Biochemist: The target is the cell shape determination protein CcmA from a Marinimicrobia bacterium: MSLLNNKNNNISSIVGPEMEIKGDVSVKGDLLIYGTIHGDVKSSGDIITAKDSVINGNMESQNASISGKIKGNLAIKSKITLKKNAHLEGDLKAAIITLEEGAKFDGMCSMVNQKLNNATTINRSFKTANEQV

The starting binder is: LRYRIPGYGKRIRVIAYDDEESGKILIEIVMSASVSRVLNKVLKLASRLGLELRISYFKRKKTGEEAYNMFILVDNEEQLEKIIREIEKSL

Co-folded model of the target and the binder:
């Protein structure tokens, strides 16, 4: 197996902290996001978002490590970690989902690496803290 | 009501009951964000079982404590027992 093939499949790209992108982003290889993206984000590799990053749109990747804010739906082929400053509003599809203490998540989780049942969508209103019995 | 775990020194409550809308068993879990270790163990088991779940974050009005509410649909009692046992081992 050639070293060049592995190197080409893992080329990193960076969205710097001062960048604000209005539009879709598509990357071959890994993507590091420090700035703001208003649009959908697609990577053939891993996506890492920094603490102050903001993404308003949907995201697709192989793996993901989230430390910033995302408003949209995530489709992750394998593993996602929501780190302590993460805030996800939307639905998450992944094989393995980890939430570190402090991570905030509101949405549906679907585990896609298994044979999916003909699952009924969970449609329940969330209770306030004072109404937990 | 199929099941209820008392919060044994922990900020975790579990209620499970038959869900007429899906024909499955619905598990509702409320837990403090400070015990996210339990949350992650449940997520790992749900992944093995191919289950869907909903998570919501909220803040308790009186104390300001951050918490998660989880809804899990399981197909049968065997899956229910696996989820419950995992939570009980973590208490």

Structural biologist: The structures and all effects on binding are a model's predictions, presumably reasonable but not measured.

Biochemist: What happens with L43Y+L53K, in the binder's first helix and fourth strand?

Structural biologist: The pair is predicted to be severely damaging. Binder L43 grazes target I97, L99 and M111, while L53 packs against target C109 and pairs with its backbone. The mutant has no reliable pose. Extra bulk or a charge may not suit this nonpolar patch, but the two effects can't be separated.

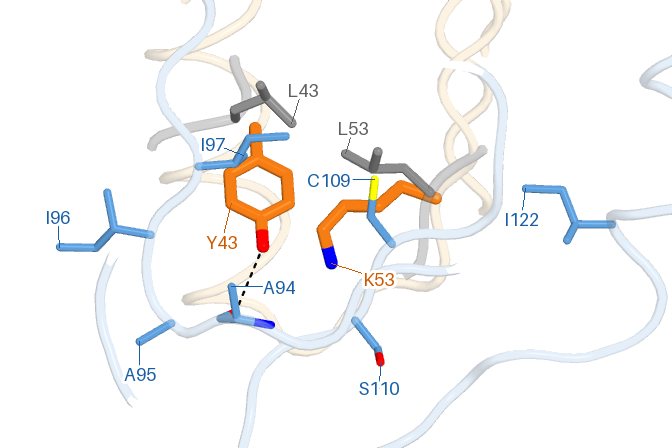
L43Y+L53K near target I97 and C109, with old side chains gray, new ones orange and target residues blue. Here and below, any dashes link polar atoms that lie close in one sampled model; the text goes by what most predictions agree on, which may be fewer bonds.

Biochemist: And Y57E, further along that strand?

Structural biologist: It is expected to be a much weaker binder, with no dependable placement. Y57 lies against target K104 and pairs with the backbone of F105. Glutamate might seem a good partner for lysine, but the ring's broad packing surface probably matters more.

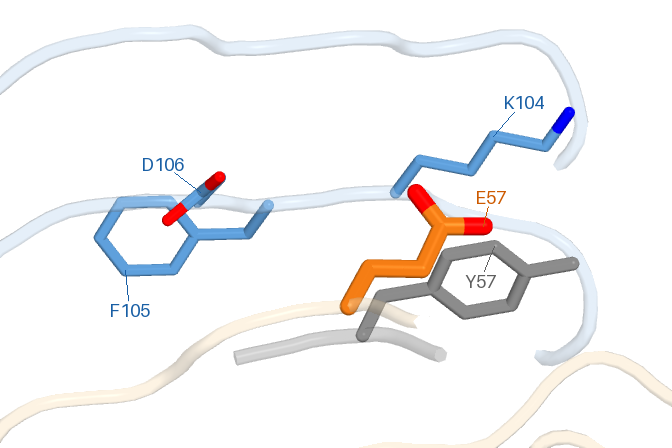
Y57E beside target K104, F105 and D106.

Biochemist: How about S47T+F58Y, in helix 1 and strand 4?

Structural biologist: That mutant is inferior by the score, and its pose is uncertain. S47 packs against target M111 and hydrogen-bonds to the A95 backbone and Q114; F58 makes no lasting contact. Threonine's added methyl might crowd the site, though the tyrosine could also be responsible.

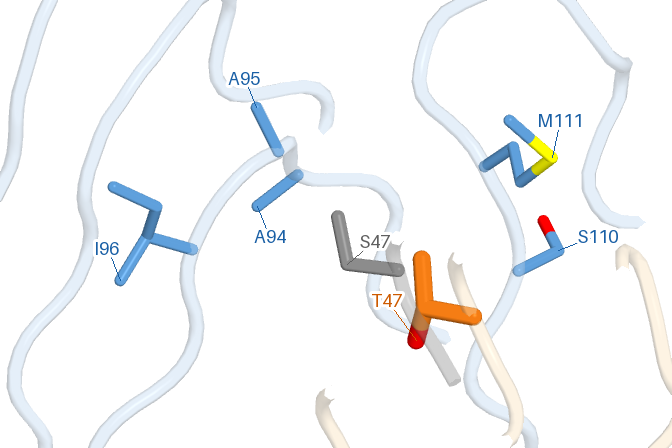
S47T near target A95 and M111.

Biochemist: What does R13N+I55M do, in strands 2 and 4?

Structural biologist: It is predicted to be tolerated, with no real gain. Position 13 merely brushes the target's tail either way. Methionine at 55 loses isoleucine's packing on target C109 but keeps the F105 contact and the backbone bond to G107, which may be enough. The starting sequence remains the working design.

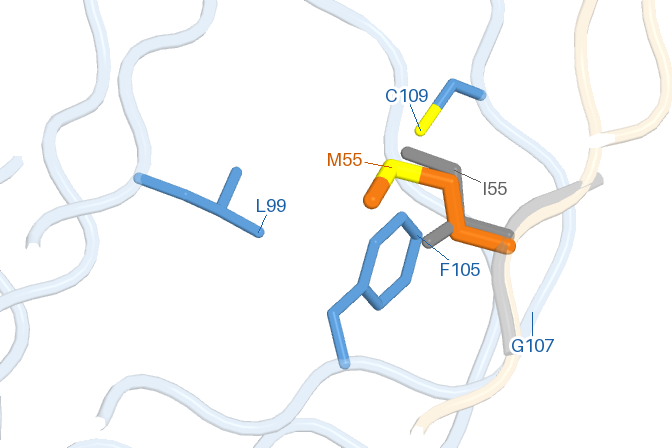
I55M among target F105, G107 and C109.

Biochemist: And R13K+F71L, which reaches into strand 5?

Structural biologist: The score is about level. Position 13 stays peripheral, and leucine at 71 covers target I122, R124 and F126 as phenylalanine does, so an aromatic ring seems dispensable there. Binder S36 and L73 each lose a contact, and neither substitution is kept.

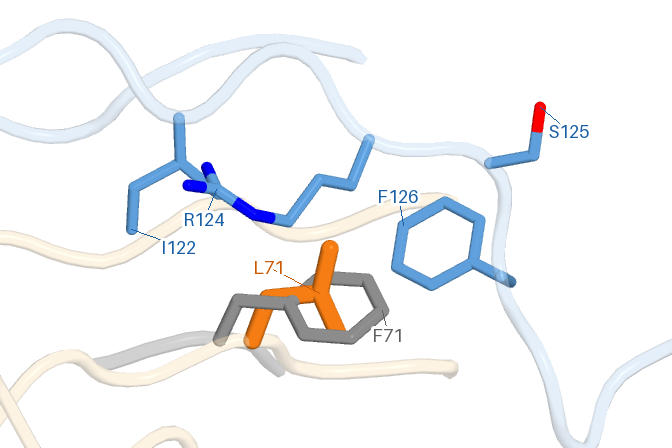
F71L facing target I122, R124 and F126.

Biochemist: What about Y17R+S47G, in strand 2 and helix 1?

Structural biologist: This one is expected to be a far stronger binder and becomes the working design. Position 17 loses its faint contact with target R124. Glycine at 47 gives up serine's hydrogen bonds and only skims target M111, while binder L26 moves its packing from target R124 to F126. Lost contacts don't explain a gain. Perhaps glycine lets the helix settle better, but the arginine may contribute too.

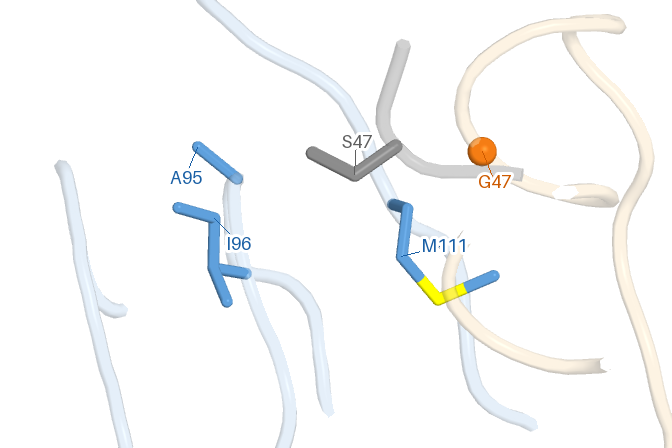
S47G near target A95, I96 and M111.

Biochemist: On that background, how does S56K+N69Q fare, in strands 4 and 5?

Structural biologist: It is superior by the score, so both carry forward. Position 56 lightly touches target F105 and D106 before and after, and position 69 stays in marginal contact with target A129. Longer polar side chains might reach the target more easily, but these contacts give no clear reason.

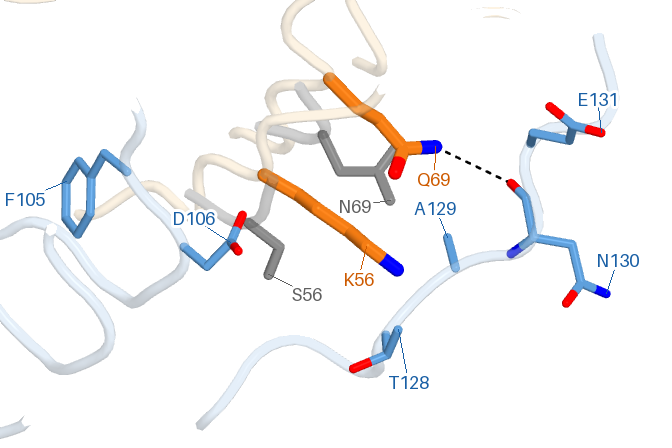
S56K+N69Q with target F105, D106, T128 and A129.

Biochemist: What if N40 in helix 1 and E52 in strand 4 become leucines, N40L+E52L?

Structural biologist: The prediction is that this is very damaging. Binder position 40 loses its hydrogen bond to the target L99 backbone, and 52 loses its bond to target S110. L52 gains packing on target N118, A119 and I122, but the pose shifts. The polar bonds may fix the alignment in a way that extra hydrophobic contact can't.

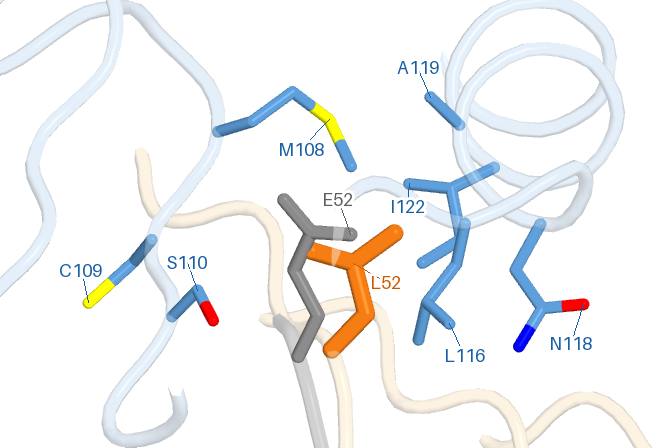
E52L near target M108, S110 and I122, with the old binder laid onto the new pose.

Biochemist: And L53N+R54M, neighbors in strand 4?

Structural biologist: By the score it is far inferior, and no convincing complex forms. L53 pairs with the target C109 backbone, and R54 rests on target G107 and M108. Asparagine tends to be a poor strand former and methionine removes a charge; either could unsettle this stretch.

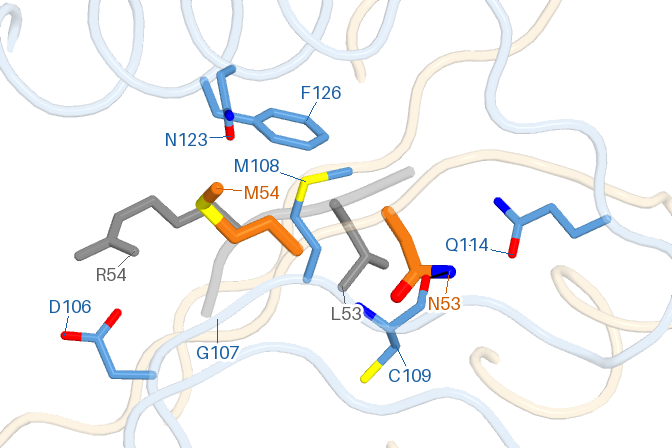
L53N+R54M alongside target G107, M108 and C109.

Biochemist: What does N40F do alone?

Structural biologist: A much weaker binder is expected, without a trustworthy pose. N40 packs against target T98 and hydrogen-bonds to the L99 backbone. Phenylalanine is bulkier and its ring can't make that bond, which suggests a need for a compact polar side chain.

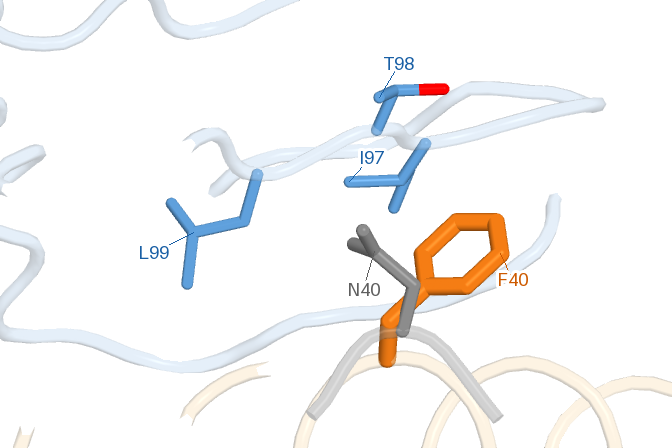
N40F beside target I97, T98 and L99.

Biochemist: And L53A alone?

Structural biologist: It is predicted to be advantageous and joins the working design. The backbone pairing with target C109 survives, and binder L43 now packs on that cysteine, although Y57 loses a backbone bond to target D106. The smaller side chain plausibly makes room for the helix to close in.

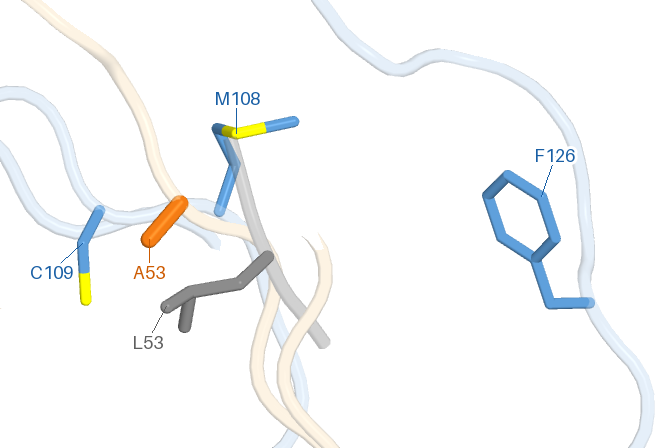
L53A next to target M108 and C109.

Biochemist: How does N40E+Y57M compare with that?

Structural biologist: It is far inferior by the score and can't be placed with confidence. Binder N40 sits on target T98 and L99, and Y57 on K104. Glutamate adds length and charge, while methionine lacks the ring. Both positions have already looked sensitive, so either could account for it.

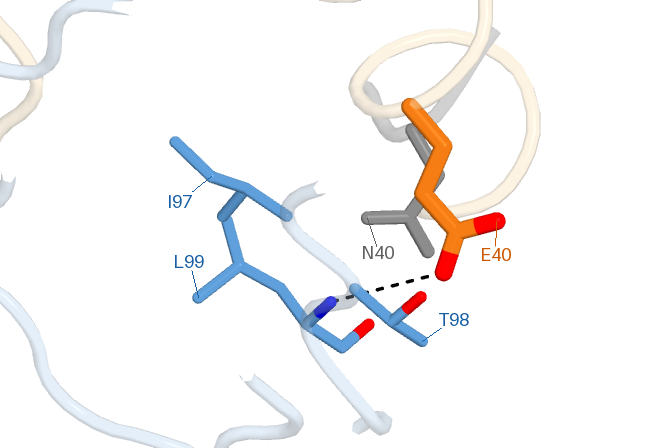
N40E by target T98 and L99.

Biochemist: What about E52A+A53Q?

Structural biologist: That is predicted to be highly damaging. Alanine at 52 loses glutamate's hydrogen bonds to target S110 and T121. Glutamine at 53 keeps the backbone pairing and packs on target C109, while binder L43 loses its contact there. That fits competition for one small space, though the missing bonds could matter as much.

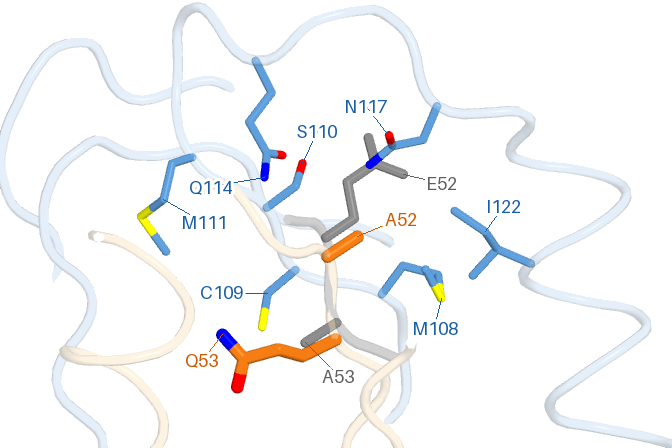
E52A+A53Q near target M108, C109 and S110.

Biochemist: And F58I, in strand 4?

Structural biologist: It is predicted to be tolerated, scoring much the same, and isn't adopted. In the working design F58 lies on target T128, A129 and N130, whereas isoleucine has no persistent contact. Binder E28 gains a bond to the target A129 backbone as other contacts drop away, so this part of the tail seems adaptable.

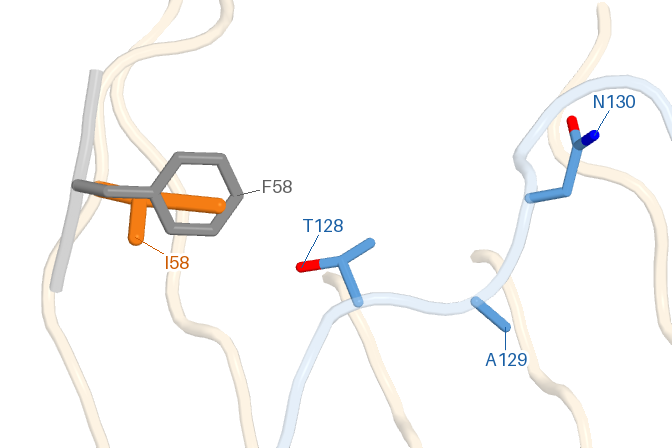
F58I with target T128, A129 and N130.

Biochemist: What does K56V do?

Structural biologist: The mutant is expected to be a weaker binder. K56 by now hydrogen-bonds to target T128, and valine can only pack there. Binder Q69 gains contacts with target A129, apparently without compensating. A long polar side chain seems to suit 56 better.

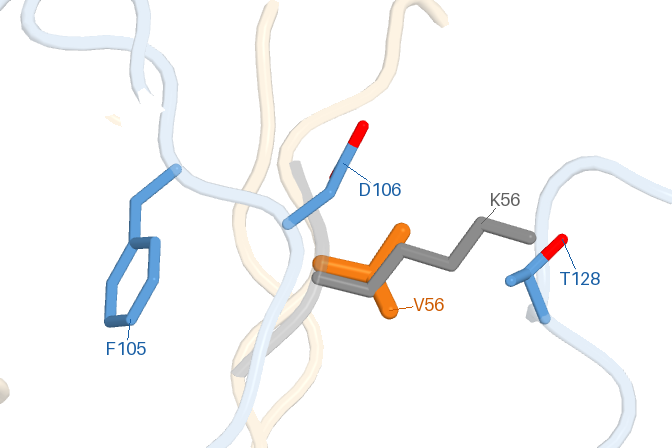
K56V near target D106 and T128.

Biochemist: And N40D+G50L, in helix 1 and the loop after it?

Structural biologist: The score puts it far below the working design. Aspartate keeps the bond to the target L99 backbone but loses the packing on T98 and L99. Leucine at 50 loses glycine's slight contact with target N117 and A119. Binder K44 gains bonds to target I97 and T98, yet the new charge or a stiffer loop may cost more.

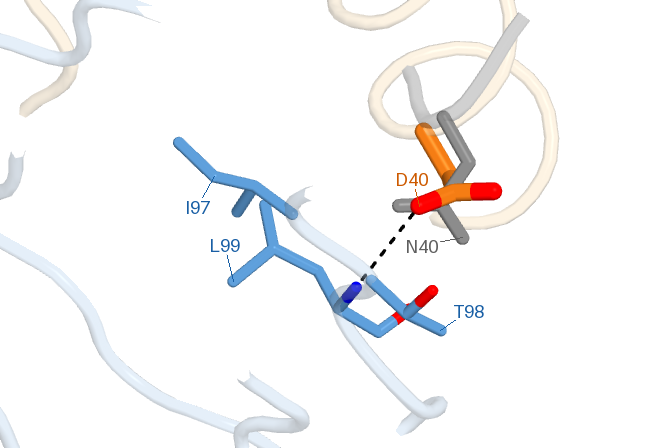
N40D beside target I97, T98 and L99.

Biochemist: What happens with L51E+A53G, early in strand 4?

Structural biologist: It is predicted to be strongly damaging. Position 51 goes from grazing target M111 and A119 to grazing M111 alone. G53 still pairs with target C109, but the pose moves, and binder K24 and V30 lose target T120 and A129. Glycine may loosen the strand, or glutamate may sit poorly near M111.

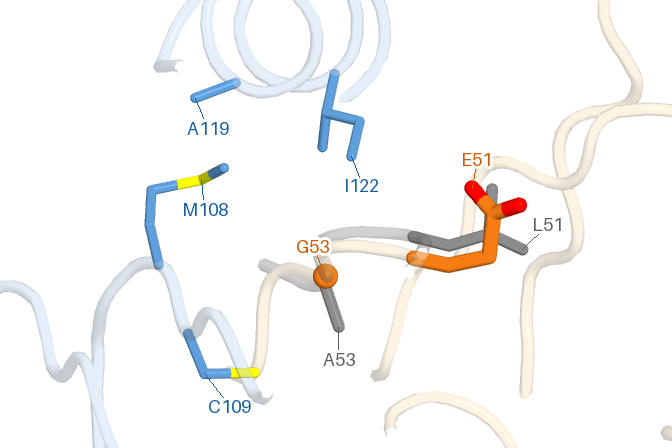
L51E+A53G near target C109 and A119.

Biochemist: And D19G+K24P, in strands 2 and 3?

Structural biologist: Expect a much weaker binder. D19 loses its salt bridge to target R124, and K24 its hydrogen bond and packing with target T120. The pose shifts, and binder E21 also lets go of R124. Beyond removing these contacts, glycine and proline could both destabilize the binder's sheet.

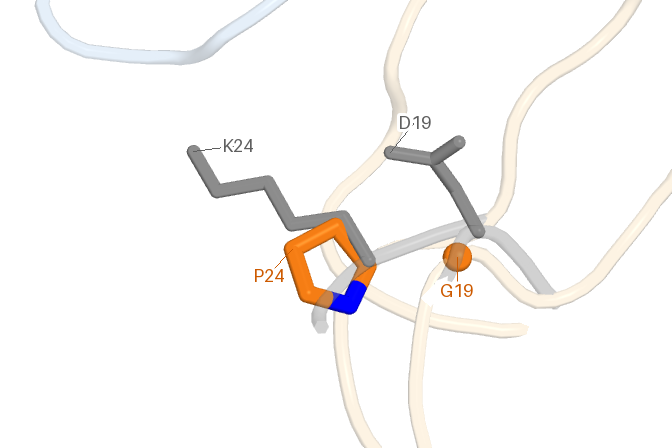
D19G+K24P with the old binder laid onto the new pose and no target residue close enough to be drawn.

Biochemist: Which design comes out best overall?

Structural biologist: The one carrying Y17R+S47G+L53A+S56K+N69Q. It has a confidently modelled interface and is expected to be a far stronger binder than the start.

Its sequence is: LRYRIPGYGKRIRVIARDDEESGKILIEIVMSASVSRVLNKVLKLAGRLGLEARIKYFKRKKTGEEAYQMFILVDNEEQLEKIIREIEKSL

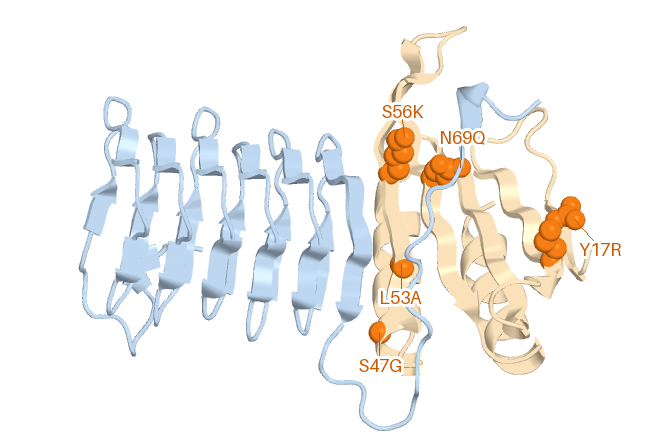
The final complex, with the target pale blue, the binder pale orange and side chains that differ from the start as orange spheres.

Biochemist: So what does this target want from a binder?

Structural biologist: The predictions favor a strand that pairs with the target's backbone, through binder positions 53, 55 and 57 against target C109, G107 and F105. They favor alanine at 53, a hydrophobic residue at 55 and tyrosine at 57, with glutamate at 52 bonding to target S110 and T121. In the helix, L39 and N40 meet target L99, and L43 meets C109. Glycine at 47 and arginine at 17 look favorable, though only as a pair.

Along the target's tail, the favored arrangement has binder D19 and E21 at target R124, K24 at T120, and the long polar K56 and Q69 around T128. Positions 13, 58 and 71 allow some variation.

The clearest things to avoid are phenylalanine at 40, glutamate at 57 and valine at 56. Paired substitutions also argue, less directly, against other replacements for N40, nonpolar residues at 52, larger polar residues at 53, and glycine or proline in the contacting strands.